A nanobody against a MIP18 family-like protein

The surface this nanobody covers combines an N-terminal helix, an exposed strand, neighbouring loops and a short helical turn near the C-terminus. It belongs to a MIP18 family-like domain-containing protein from Rhodothermales. All structures and binding effects here come from computation, not from measurement.

Target sequence: MATLHAQIADLLRRVNDPELGINIVDLGLIYGLDYDDGDVTVTMSMTTPACPLSHHIKKSMREVLTPIGGIDRVHVDIVWNPAWSPAMMHPDVRPDRFRAPHA

Starting nanobody: QVQLQQSGGGLVQAGGSLRLSCAASGRTFSIYPMGWFRQAPGKEREFVGGISASGGTTTYADSVRGRFTISRDDAKATVYLQMNSLKPEDTAVYYCATTLNYALEISDKFVSIWGQGTQVTVSS

Residues are numbered sequentially along each chain, not by an antibody scheme. Initially, the nanobody's CDR3 makes most of the contacts, including backbone hydrogen bonds to the target's Leu33 and Met88. Every change is made in the nanobody, and each mutant is built on and compared with the current lead, at first the starting design.

1. What happens with Y32E in CDR1 and N101W in CDR3? Result: Computed binding goes down sharply, and no reliable binding mode emerges. In the current lead, Tyr32 only grazes the target's Arg13, while Asn101 hydrogen-bonds to the backbone of target Gly28 and rests against Met88. A bulky indole may not fit there, though either change could be responsible.

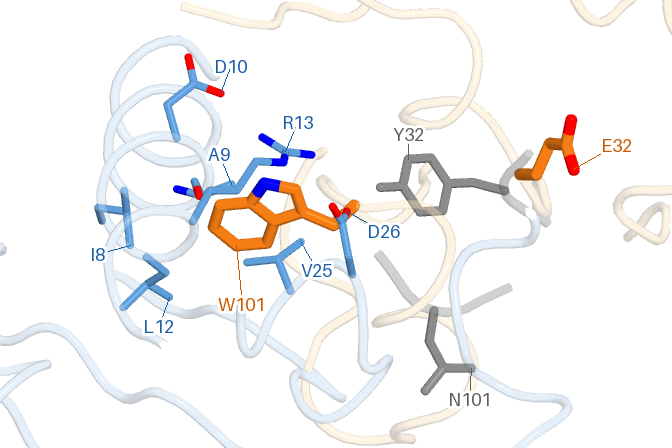
Y32E and N101W overlaid on the lead's pose near target Arg13, Val25 and Asp26, with old side chains gray, new ones orange and target residues blue. Dashes in these pictures mark polar contacts in a single prediction; the text follows the consensus of the predictions, so the two can differ.

2. How does R27W, in CDR1, fare? Result: Predicted binding is essentially unchanged. Arg27 lies against the target's Arg13, pairing two positive charges. Tryptophan removes that repulsion but finds no lasting contact, so the gain and loss may cancel.

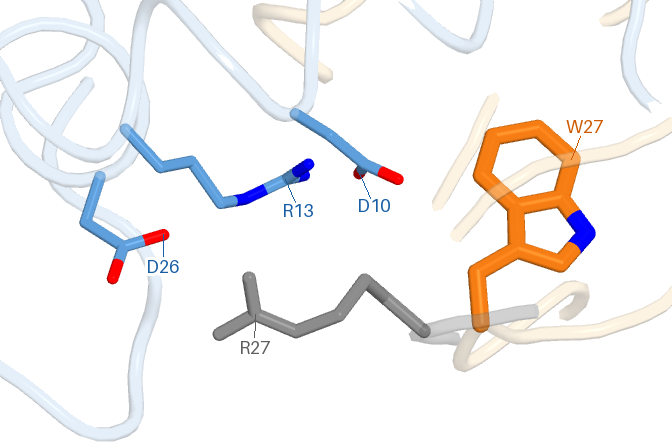
R27W beside target Asp10, Arg13 and Asp26.

3. What does S112V do in CDR3? Result: It is expected to enhance affinity, and this mutant becomes the current lead. Ser112 touches only the target's Leu33, whereas valine reaches Ile30, Gly32 and Leu33. A nonpolar, β-branched side chain probably suits this greasy strand better than a small hydroxyl does.

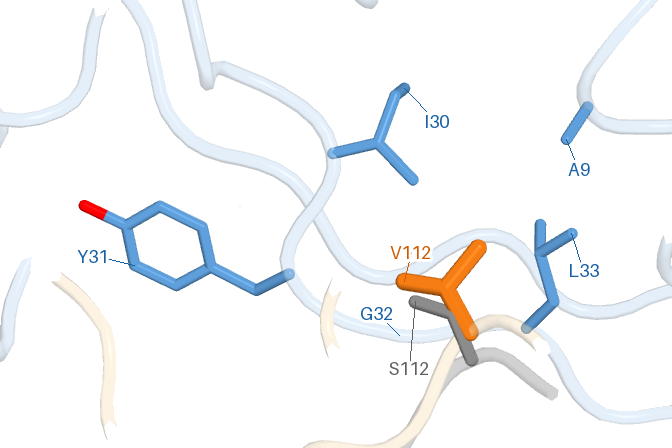
S112V with target Ala9, Ile30, Gly32 and Leu33.

4. And V111N, next door? Result: The predicted effect is strongly negative. Both residues make the backbone hydrogen bond to target Leu33, and the nanobody's Arg27 even gains a bond to target His90, so the contacts do not explain the drop. Valine's preference for an extended backbone may matter.

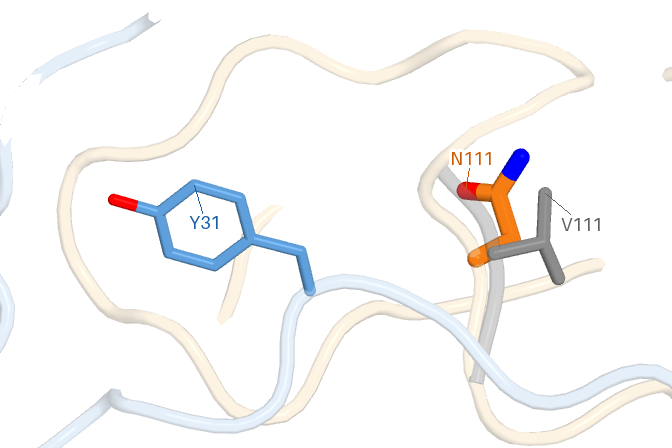
V111N near target Tyr31.

5. What comes of pairing L100V with L104W in CDR3? Result: The pair is predicted to destabilize the complex severely, leaving its geometry uncertain. In the current lead, Leu100 merely brushes the target's Ala9, Arg13 and Val25, while Leu104 sits against Tyr31 and Pro82. Tryptophan might crowd that patch, but the shortening at position 100 could also contribute.

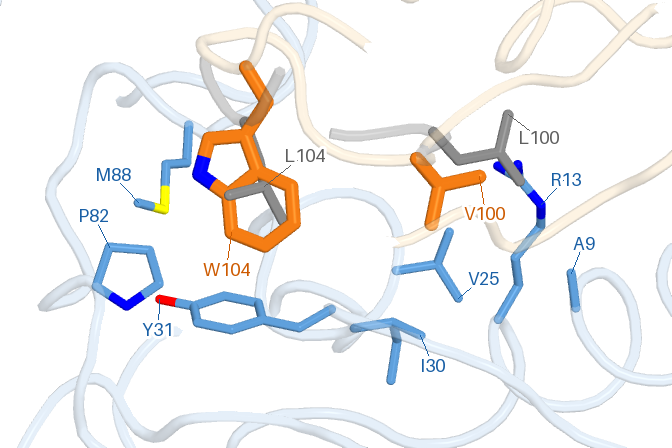
L100V and L104W among target Ala9, Val25, Tyr31 and Pro82.

6. How about L100F alone? Result: Predicted binding is reduced. Phenylalanine presses on the target's Ala9 and Val25, which leucine only skims, while the nanobody's Val112 loses target Ile30. The contacts offer no clear cause, but covering more surface here does not help.

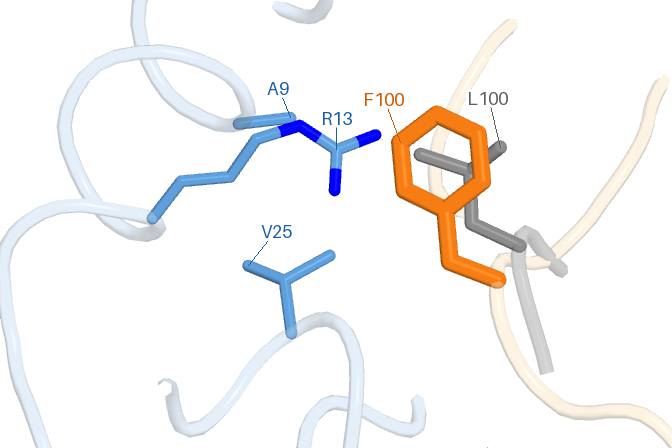
L100F with target Ala9, Arg13 and Val25.

7. What follows from Y32H with A103L? Result: These changes are expected to reduce affinity. His32 gives up tyrosine's faint contacts with the target's Arg13 and His90, and Leu103 meets the same Ala87 and Met88 as alanine. The larger side chain finds no new partner, although the cost cannot be assigned to it alone.

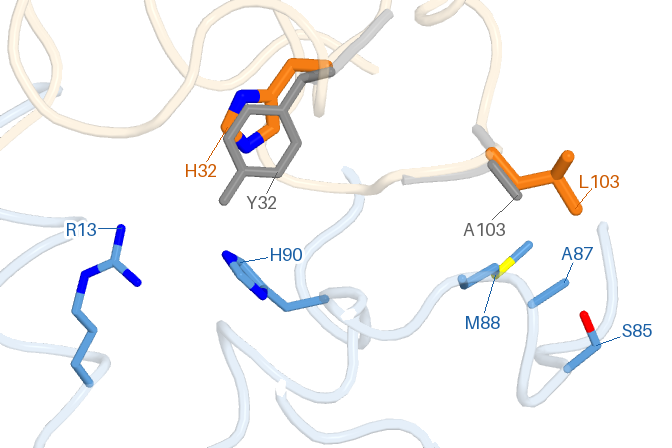
Y32H and A103L near target Arg13, Ala87, Met88 and His90.

8. What about A53G in CDR2 with Y102V in CDR3? Result: Computed binding stays about level. Position 53 makes no lasting contact either way. Val102 loses tyrosine's backbone bond to target Met88 and only skims Ala87 through Pro91, while the nanobody's Ile31 settles against target His90 and Pro91, perhaps compensating.

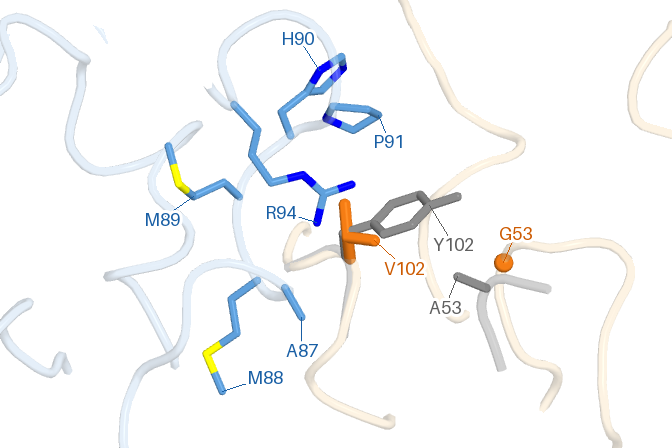
A53G and Y102V, with target Ala87 through Pro91 and Arg94.

9. Where do S30R and T99V take the design? Result: The predicted effect is neutral. In CDR1, Arg30 loses serine's marginal contacts with the target's His90 and Pro91. In CDR3, Val99 leans on target Tyr31, where threonine only grazes Ile30, but this added nonpolar contact brings the pair no net benefit.

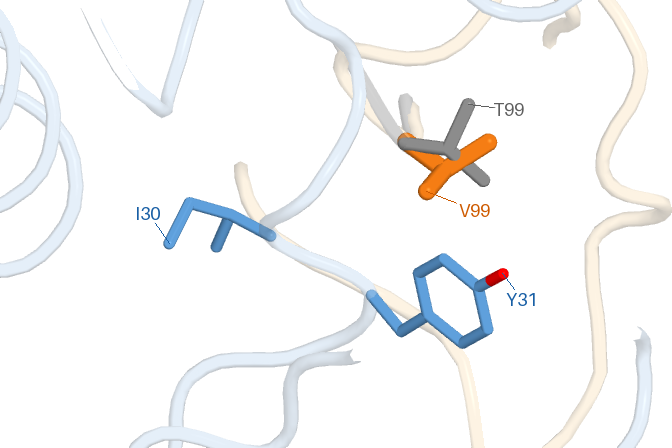
T99V beside target Ile30 and Tyr31.

10. How does the complex respond to Y32V with F110N? Result: Predicted binding is greatly reduced, with no dependable placement of the nanobody. In the current lead, Phe110 of CDR3 lies against the target's Tyr31 and Pro82, while Tyr32 is peripheral. Trading that ring for a small polar amide is the likelier cause, though it is not tested separately.

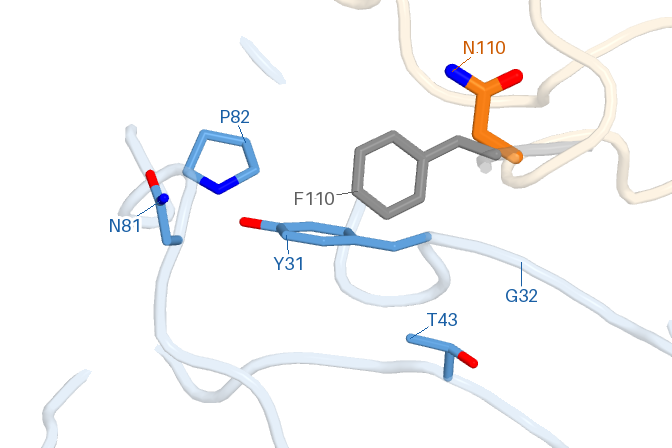
F110N with target Tyr31, Thr43, Asn81 and Pro82.

11. What do T99N and Y102P do together? Result: Computed binding goes up, making this the current lead. Asn99, like threonine, makes only light contact. Pro102 cannot donate a backbone hydrogen bond, and tyrosine's bond to target Met88 disappears, but its ring nestles against Met88 and Met89. The nanobody's Ile31 also gains target His90 and Pro91. Proline may stiffen the loop in a useful shape, although this pair cannot establish that.

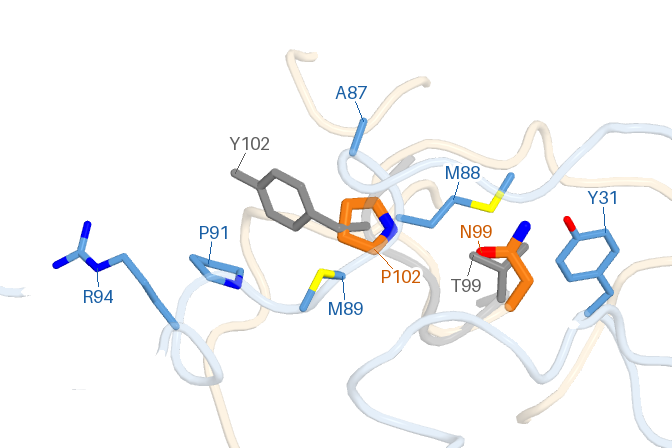
T99N and Y102P near target Tyr31, Met88, Met89 and Pro91.

12. What is the effect of R27M with A53G? Result: The pair is predicted to stabilize the complex, and both changes join the current lead. Arg27 forms a salt bridge with the target's Asp26 and touches His90, but also sits near the positive Arg13. Neither Met27 nor Gly53 holds a contact, while the nanobody's Leu104 gains target Met88. Relief of repulsion alone is a doubtful explanation, since R27W was neutral earlier.

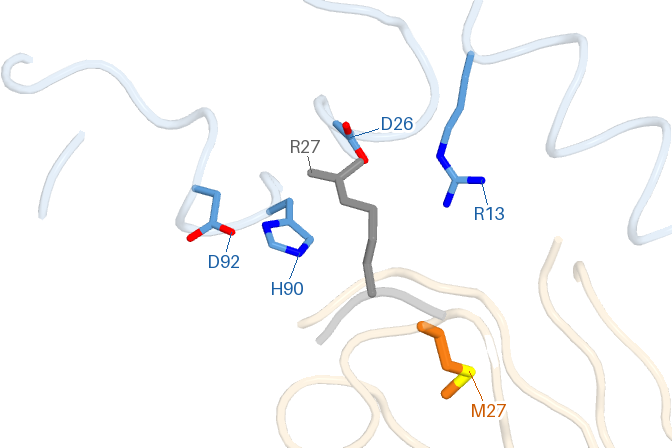
R27M near target Arg13, Asp26 and His90.

13. How do I31M and L104T fare? Result: The predicted effect is negative. In CDR1, Met31 keeps target Pro91 but loses His90. Threonine, shorter and more polar than Leu104, loses target Tyr31 and hardly reaches Pro82 and Met88. The nanobody's Asn101 also loses its bond to target Gly28, suggesting a generally looser fit.

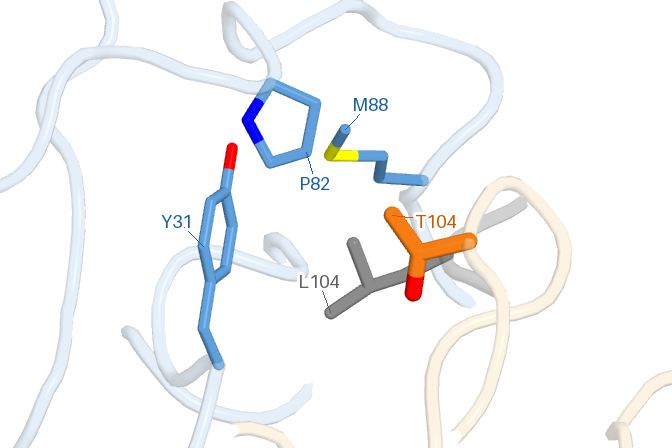
L104T with target Tyr31, Pro82 and Met88.

14. What happens with L104Q and I113T? Result: Computed binding falls steeply, and the arrangement of the partners is uncertain. In the current lead, Leu104 covers the target's Tyr31, Pro82 and Met88, and Ile113 rests on Ala6 in the N-terminal helix. Both changes put polar groups at nonpolar contacts, which probably makes burial costly.

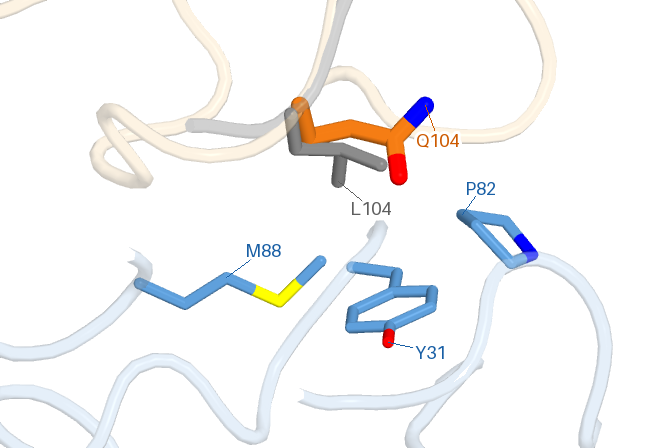
L104Q superimposed on the lead's pose, near target Tyr31, Pro82 and Met88.

15. And P102M with K109V, both in CDR3? Result: They are expected to reduce affinity greatly, and no convincing complex emerges. Pro102 normally rests on the target's Met88, while Lys109 just brushes Tyr31 and Gly32. Methionine removes proline's backbone constraint and valine removes a charge; either could unsettle the loop.

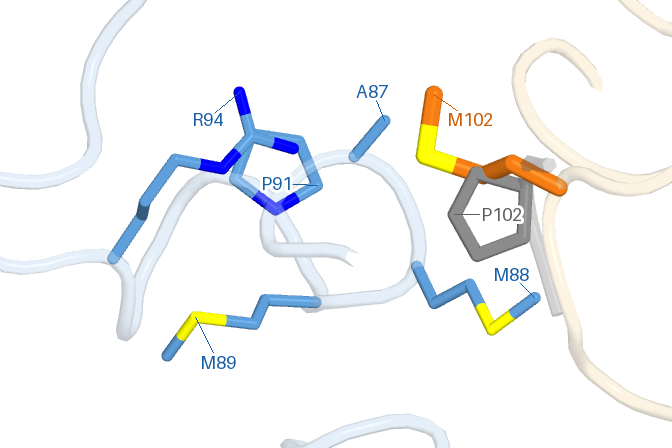
P102M overlaid on the lead's pose, near target Ala87, Met88 and Met89.

16. What do N101Y and P102S bring? Result: The predicted effect is severely negative, with no trustworthy binding mode. The mutant gives up both the amide that bonds to the target's Gly28 backbone and the proline against Met88. As with N101W, an aromatic ring may fit poorly, but each comes with a second change.

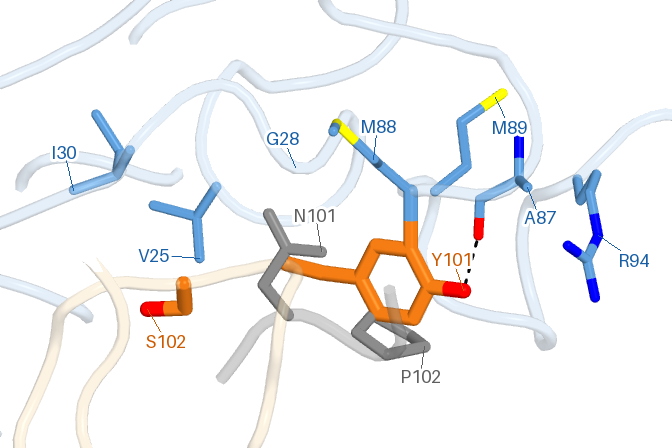
N101Y and P102S among target Val25, Gly28, Ile30 and Met88.

17. What does L104R do by itself? Result: Predicted binding is reduced. Arginine still reaches the target's Pro82 and Met88 but loses Tyr31, and the nanobody's Val112 loses target Gly32. This single change suggests that a compact hydrocarbon suits the patch better than a long, charged chain.

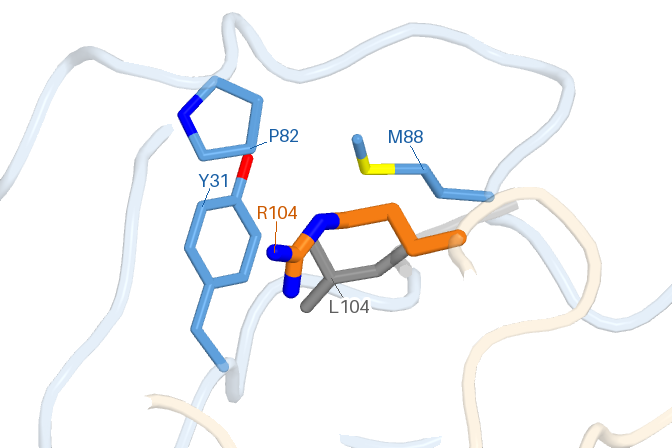
L104R with target Tyr31, Pro82 and Met88.

18. How about I31S with K109Y? Result: The pair is predicted to destabilize the complex substantially. Ser31 loses the target's His90 and only grazes Pro91, while Tyr109 touches Tyr31 and Gly32 as lightly as lysine does. The nanobody's Leu104 also loses target Met88. Lost isoleucine packing is a plausible cause, but both mutants that replace Lys109 fare very poorly.

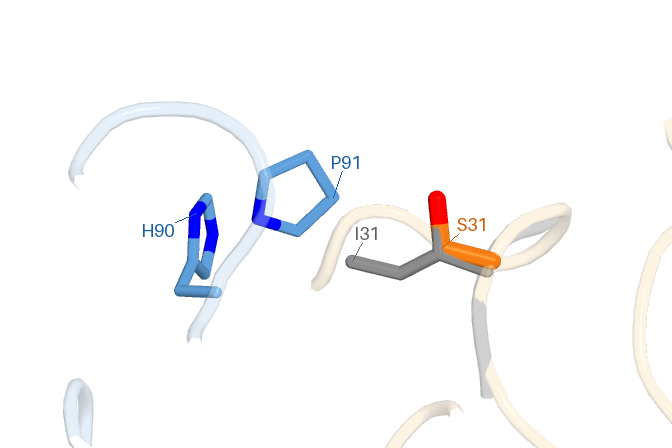
I31S beside target His90 and Pro91.

19. What if P102Y restores the original tyrosine? Result: Computed binding goes down. Tyr102 hydrogen-bonds to the target's Arg94 and the backbones of Ala87 and Met89, and touches Pro91. However, it gives up proline's packing on Met88, and the nanobody's Ile31, Ala103 and Leu104 lose target His90, Ala87 and Met88, respectively. Proline is favored in this background, perhaps because it keeps its neighbours seated.

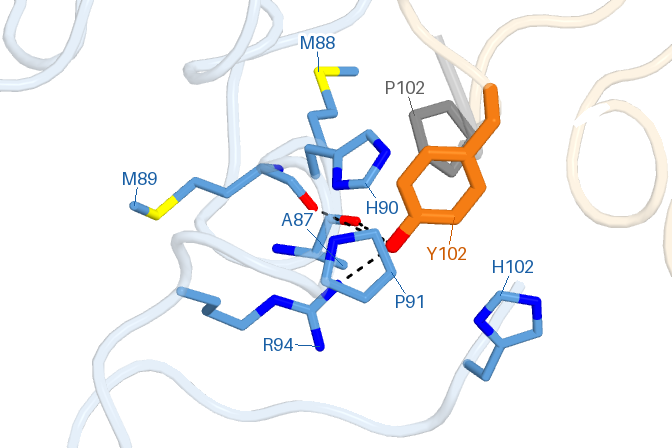
P102Y with target Ala87, Met88, Met89, Pro91 and Arg94.

The best design overall is mutant 12, carrying R27M, A53G, T99N, Y102P and S112V. Its predicted binding is greatly improved over the start, and its interface is modelled with confidence.

Final nanobody: QVQLQQSGGGLVQAGGSLRLSCAASGMTFSIYPMGWFRQAPGKEREFVGGISGSGGTTTYADSVRGRFTISRDDAKATVYLQMNSLKPEDTAVYYCATNLNPALEISDKFVVIWGQGTQVTVSS

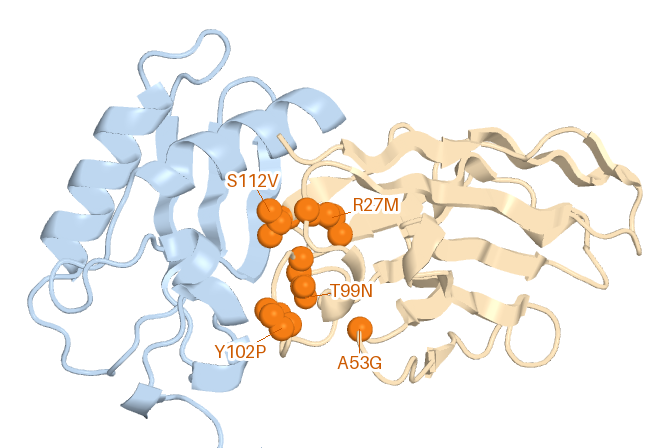
The final complex, with the target pale blue, the nanobody pale orange and side chains that differ from the start as orange spheres.

What does this target want from a binder? The predictions favor close nonpolar packing around a few hydrogen bonds to its backbone. Along the target's strand, they favor valines at nanobody positions 111 and 112, the first bonding through its backbone to Leu33 and the second covering Gly32 and Leu33. The nanobody's Leu104 and Phe110 share the target's Tyr31 and Pro82, and Ile113 meets Ala6. Around the target's Met88, the favored arrangement is Asn101, bonded to target Gly28, followed by a rigid Pro102 and a small Ala103, with Ile31 of CDR1 against target His90 and Pro91.

Single changes argue against asparagine at 111, arginine at 104, phenylalanine at 100 and a return to tyrosine at 102. Paired changes suggest, less firmly, avoiding aromatic rings at 101, polar residues at 31, 110 and 113, and replacement of Lys109. In these predictions, extra hydrogen bonds or larger side chains are no guarantee of tighter binding, especially when neighbouring nonpolar contacts are lost.